Side-chain swaps in a minibinder against an archaeal TrmB domain protein

The target is an archaeal protein containing the N-terminal domain of the transcription regulator TrmB, and the sequence used here may be just one domain of it. The site is mostly helical, with hydrophobic side chains lying among charged ones.

Target sequence: MTFNINFEKIPRKVLENAIMLNDTLKKIYITLYCCEEPTTPKEIAKKLGYARAYVHMRLCQLESMQLVKRIEDTKRVKFKAIK

The starting design is a 71-residue minibinder: SESGRKARQILRNLVRVLLMSDNEVKLRANRELLAKTMALDPKEPMRATLRYHAEKAIRQAEAAVAADRAQ

In silico complex, binder last:
């Protein structure tokens, strides 16, 4: 079973953004883009086998680069890739 | 155009290869992608950019393989 990312559906702009990132940021960014729905750092960390705090830090980096946006509802912080 | 389609496929594959875990596989795959890039129409606007990223990925994979072997 291939890794669960359909690269055929990833827009050119997203690929161009990703190629400029270091390996860790690239993995997190593409994984988040493919989730479709806003996603917590814990969920991303589980998919990639990283520590939750590490992923959260990297999501904040991606946010500062305007590649993802923070979505806060009630008691959870979620992130979504900017299209 | 066919040249633009090939260039976009190379871009997709450069990102896909990065997500692989095996550094020796990444090295071989990136070398193939560089070869495909150099086979693109010389007038293709993306060719220079793809070459740059493929060459960088090869250098990174070479370093990772060397580090793996040193362990």
């Amino acid at each position: 079973m291939t890794f669960n990312i359909n690269f055929e559906k990833i827009p050119r702009k997203v690929l161009e953004n990703a190629i400029m990132l270091n390996d860790t940021l690239k993995k997190i960014y593409i994984t988040l883009y493919c989730c479709e729905e806003p996603t917590t750092p814990k969920e991303i960390a589980k998919k990639l086998g990283y520590a939750r705090a590490y992923v959260h830090m990297r999501l904040c980096q991606l946010e500062s680069m305007q590649l993802v946006k923070r979505i806060e509802d009630t008691k959870r912080v979620k992130f979504k890739a900017i299209k | 155009s066919e040249s633009g389609r090939k260039a976009r496929q190379i871009l997709r594959n450069l990102v896909r290869v990065l997500l692989m875990s095996d550094n020796e596989v990444k090295l071989r795959a990136n070398r193939e992608l560089l070869a495909k890039t150099m086979a693109l129409d010389p007038k293709e606007p993306m060719r220079a950019t793809l070459r740059y990223h493929a060459e960088k990925a090869i250098r990174q994979a070479e370093a990772a393989v060397a580090a793996d072997r040193a362990q």

On the target, the site takes in F7, E8, R12, L15, E16, I19, D23, K26, K27, I30, T31 and L48 from helices, plus I5 and I10 from loops. The starting binder meets it through R8, L11, R12, V15, R16, L18 and L19 on helix 1 and H53 on helix 3. Note that both chains have an R12.

All structures and effects here come from computation, and none from experiment. Each design makes one swap in the current lead, meaning the best-ranked sequence so far, and is compared with it. At first, that is the starting design.

The M46N swap, on binder helix 3, is predicted to be neutral for binding. The methionine only grazes target R12, and the smaller, polar asparagine does the same. With so little contact either way, there is probably little to gain or lose. The starting design stays in front.

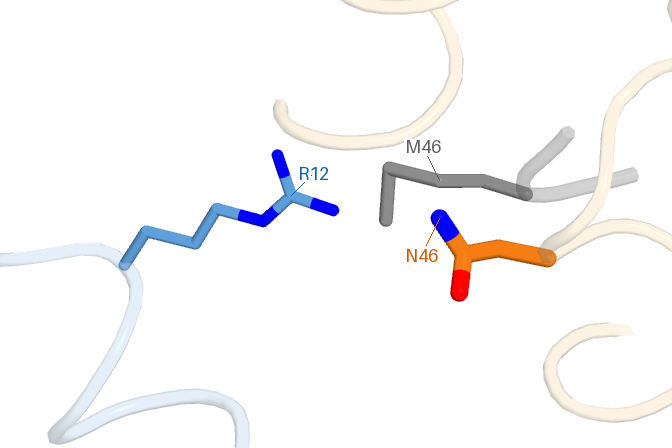
Binder swap M46N beside target R12, with the old side chain in gray, the new one in orange and the target residue in blue. In every panel, a dashed line is a polar contact in that particular model; the discussion ignores those that don't recur across predictions.

For the L11F variant, on helix 1, the computed verdict is an impaired binder. The leucine rests against target L15 and I19, an aliphatic side chain on an aliphatic patch. With phenylalanine, the binder cannot be placed reliably, so there are no new contacts to trust. A rigid, bulkier ring may simply not fit the space, and the leucine is kept.

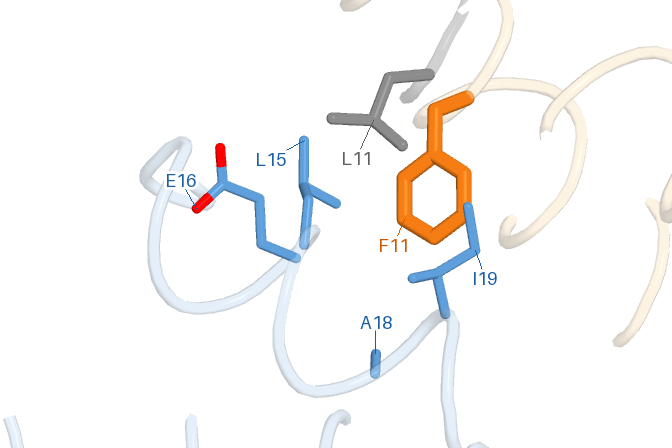
Binder swap L11F, with target L15, E16, A18 and I19.

Back on helix 3, M46D is expected to leave the binder holding the target about as tightly. Where methionine brushes target R12, aspartate forms a salt bridge with it. The charges match, but an ion pair at the edge of an interface has to compete with water, which may be why it brings no clear benefit. The swap is not carried forward.

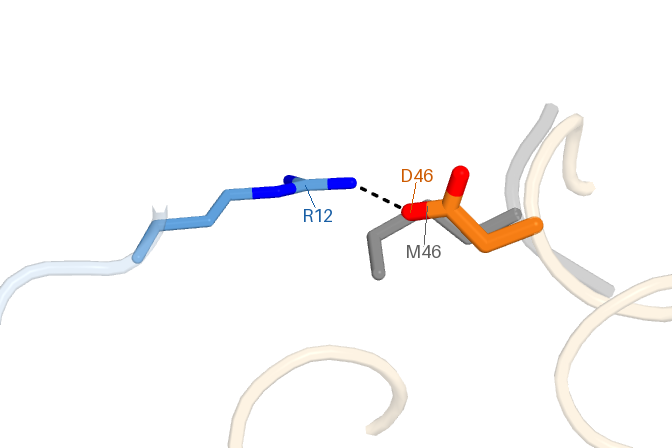
Binder swap M46D next to target R12.

The R16I variant's predicted grip on the target is looser than before. In the current lead, this helix 1 arginine lies against the ring of target F7, whereas the isoleucine design has no dependable bound arrangement. A hydrophobic residue might seem a natural partner for phenylalanine, but isoleucine is shorter, branched near the backbone and uncharged, and any of those differences could matter. The arginine stays.

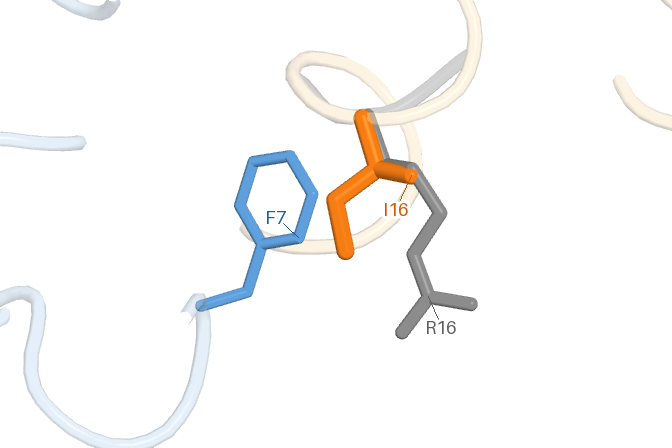
Binder swap R16I next to target F7.

The R16D swap hurts predicted binding. The model no longer settles on a convincing complex. Aspartate lacks the long stem that arginine can lay along target F7, and it reverses the charge near a stretch of the target that includes E8. Both are plausible costs, and the current lead is unchanged.

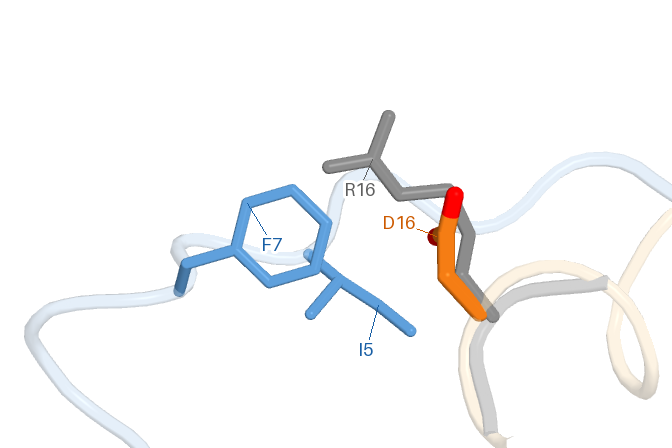
Binder swap R16D, with target I5 and F7.

For R16Y, the modelled verdict is a weaker binder. Tyrosine could in principle replace arginine's contact with target F7 by pairing ring with ring, yet no trustworthy placement emerges. Taken with isoleucine and aspartate, this suggests that the position needs flexible reach, positive charge or both. The swap is dropped.

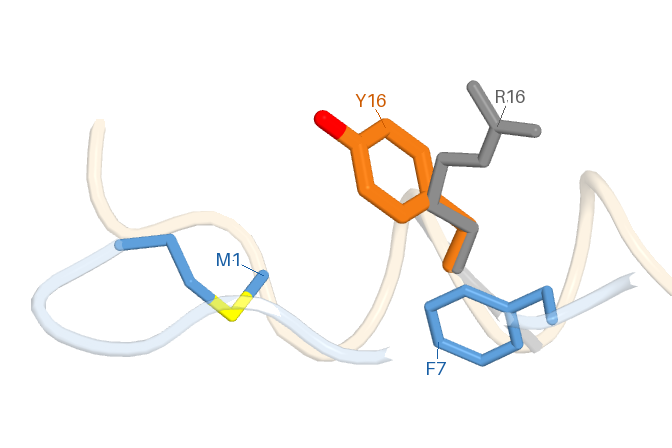
Binder swap R16Y, with target M1 and F7.

Q60R, on helix 3, probably leaves the binder attached just as tightly, going by the prediction. Glutamine hardly reaches target D23, while arginine lies against it and makes a salt bridge. That looks like an upgrade, and the contacts do not explain why the ranking stays level. The starting design remains the current lead.

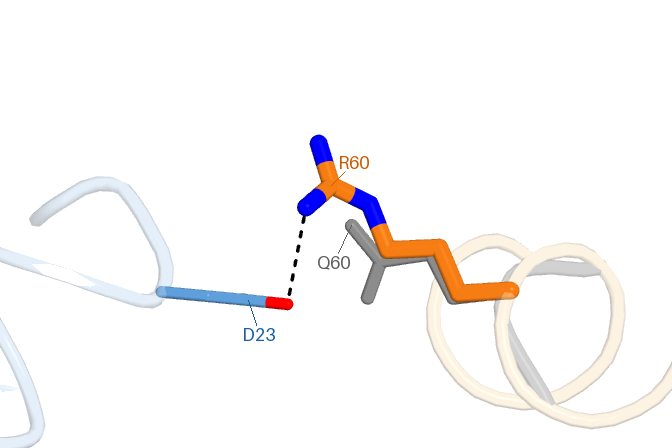
Binder swap Q60R near target D23, with the old binder laid onto the new pose.

The L19F variant's computed grip on the target is far tighter than before. Leucine at this helix 1 position contacts target F7 and K27. Phenylalanine keeps both and also reaches target I5 and I30. The likely explanation is that the larger ring fills a hydrophobic recess that leucine only partly occupies, burying more nonpolar surface beside the target's own aromatic ring. L19F becomes the current lead.

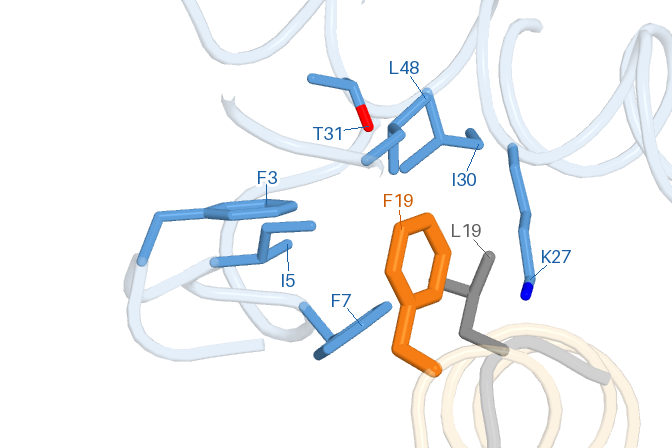
Binder swap L19F among target F3, I5, F7, K27, I30, T31 and L48.

Made on that background, the R16K swap is neutral for predicted binding. In the current lead, binder R16 both leans on target F7 and forms a salt bridge with target E8. Lysine retains the F7 contact without the bridge, so that particular ion pair appears dispensable. What lysine shares with arginine, unlike isoleucine, aspartate or tyrosine, is a long, flexible, positively charged side chain. That may be the requirement, although those other swaps were made without binder F19. R16 is retained.

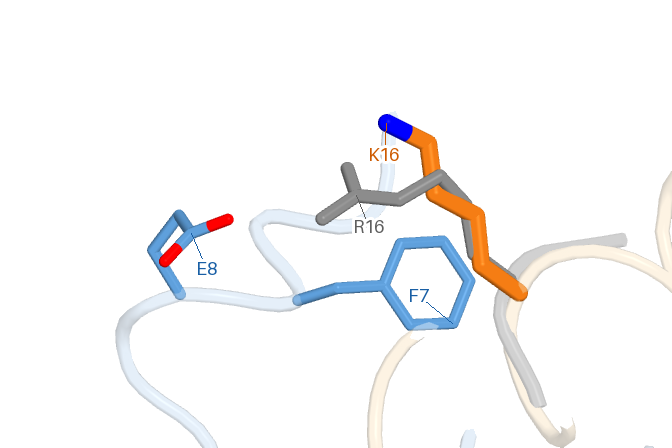
Binder swap R16K, with target F7 and E8.

For L11G, the predicted verdict is a severely impaired binder. Glycine removes the side chain that covers target L15 and I19, and the binder's position on the target becomes uncertain. Glycine also tends to destabilize helices, so the damage could come from lost packing, a less stable helix 1 or both. The L19F design keeps its place.

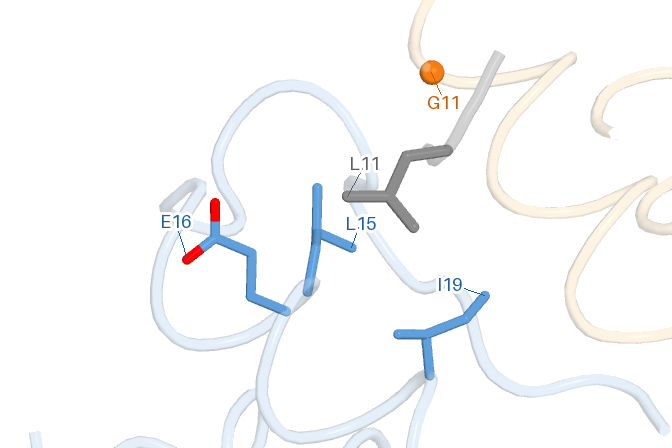
Binder swap L11G with target L15, E16 and I19, the variant laid onto the earlier design's pose.

Q60K is expected to leave the binder holding the target more tightly. Glutamine's glancing contact with target D23 becomes a salt bridge from lysine, giving helix 3 a charged link to the site. Arginine makes that bridge too without a gain, so charge alone is not a full explanation. Lysine's geometry may suit the spot better, or the bridge may pay off only once binder F19 is present, and these designs cannot separate the two. The current lead now carries L19F and Q60K.

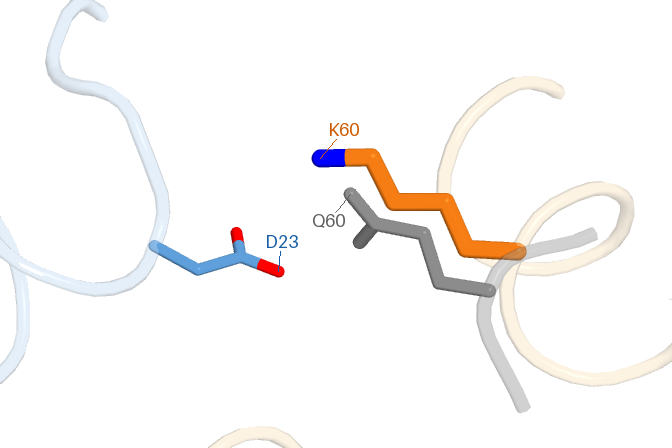
Binder swap Q60K next to target D23.

With R12S on binder helix 1, the modelled grip is about the same as before. The arginine looks important: it hydrogen bonds to the backbone of target F7, sits against target F7, E8 and L15, and forms a salt bridge with that E8. Serine only skims F7 and L15. Meanwhile, binder R8 gives up its contact with target R12 and gains a hydrogen bond to the backbone of target I10, which may offset the loss. A residue can evidently be well connected in a model and still be replaceable. The current lead keeps its arginine.

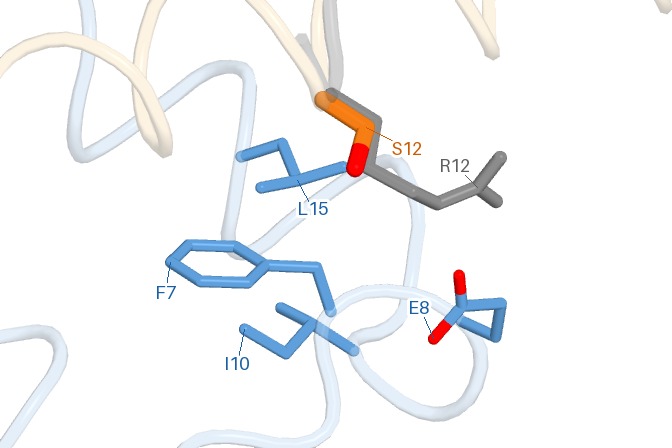
Binder swap R12S, with target F7, E8, I10 and L15.

The R8L swap, also on helix 1, helps predicted binding. Old and new side chains both lie against target R12, so the difference is probably one of chemistry. Arginine brings a positive charge toward another positive charge, a close approach already seen in the starting design. Leucine can touch the hydrocarbon stem of the target arginine without that repulsion, and it suits a helix well. R8L joins L19F and Q60K in the current lead.

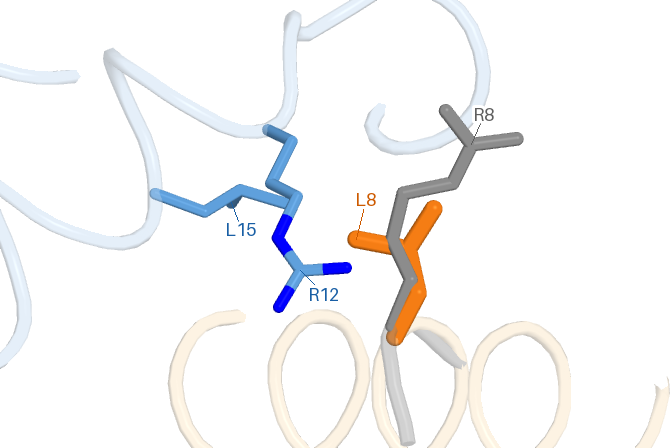
Binder swap R8L, with target R12 and L15.

For L18R, the computed verdict is an equivalent binder. This helix 1 leucine nestles against target D23, K26 and K27, all charged residues. Arginine keeps the K26 contact and makes a salt bridge with D23 and a backbone hydrogen bond to K27, while binder V15 picks up a contact with target K26. The new polar interactions seem roughly to balance the leucine packing they replace, and L18 stays.

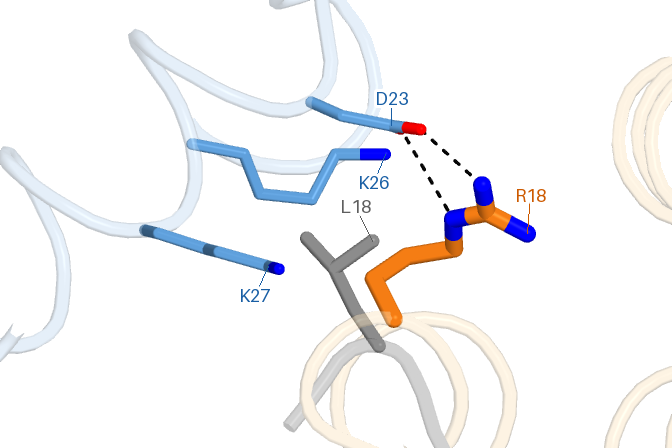
Binder swap L18R, with target D23, K26 and K27.

L18P is predicted to leave the binder holding the target far less tightly. In place of leucine's fit against target D23, K26 and K27, there is no reliable complex to inspect. Since the position accepts something as different as arginine, the backbone is the likely problem. Proline lacks the amide hydrogen needed for helical hydrogen bonding, and here it could distort helix 1 right beside binder F19. It is not kept.

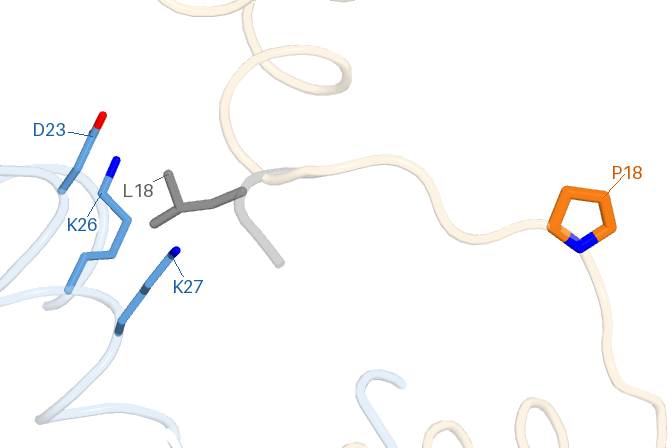
Binder swap L18P with target D23, K26 and K27, the variant laid onto the earlier design's pose.

The L11I variant's predicted grip is no tighter or looser than before. In the current lead, the leucine contacts target L15, E16 and I19. Isoleucine lets go of E16 but still covers the hydrophobic pair. Set beside phenylalanine and glycine, this points to a need for a medium-sized aliphatic side chain, with some freedom in its branching. The leucine remains.

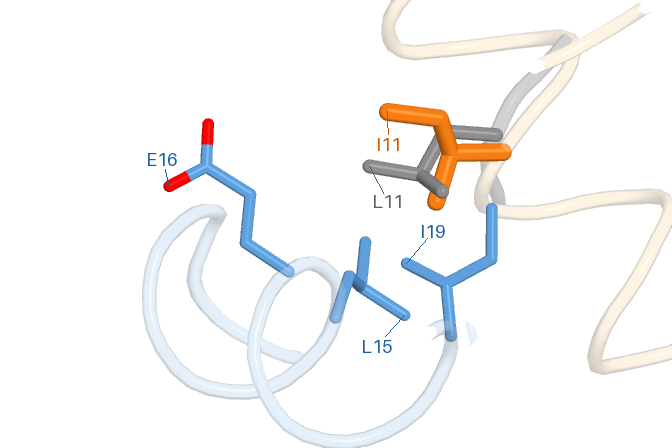
Binder swap L11I, with target L15, E16 and I19.

The best design overall combines R8L, L19F and Q60K. It ranks far above the starting design, and its interface is predicted with confidence, though whether it really binds is unknown.

Final sequence: SESGRKALQILRNLVRVLFMSDNEVKLRANRELLAKTMALDPKEPMRATLRYHAEKAIRKAEAAVAADRAQ

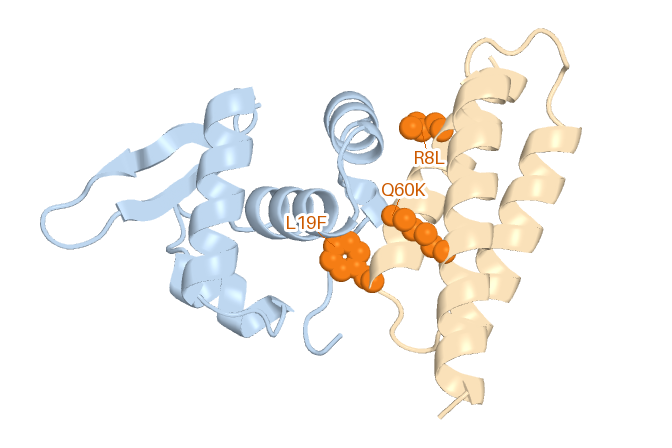
The whole final complex, with the target in pale blue, the binder in pale orange and the side chains changed by R8L, L19F and Q60K as orange spheres.

Against this target, the predictions favor an unbroken helix 1 with hydrophobic side chains sized to each part of the site. Binder position 19 gives the largest gain, with phenylalanine reaching target I5, F7, K27 and I30. Position 11 prefers leucine or isoleucine over target L15 and I19. Binder V15, against target F7, L15 and I30, and binder H53, against target I19, complete the modelled packing, though neither is varied here.

Around that core, the predictions favor leucine over arginine at binder position 8 beside target R12, arginine or lysine at 16 beside target F7, and lysine at 60 opposite target D23, at least with binder F19 present. There is more freedom elsewhere on the binder: position 18 takes leucine or arginine, position 12 tolerates serine, and position 46 is indifferent to the swaps tried. An added salt bridge does not by itself assure a predicted gain. The things to avoid are phenylalanine and especially glycine at 11, isoleucine, aspartate or tyrosine at 16, and proline at 18.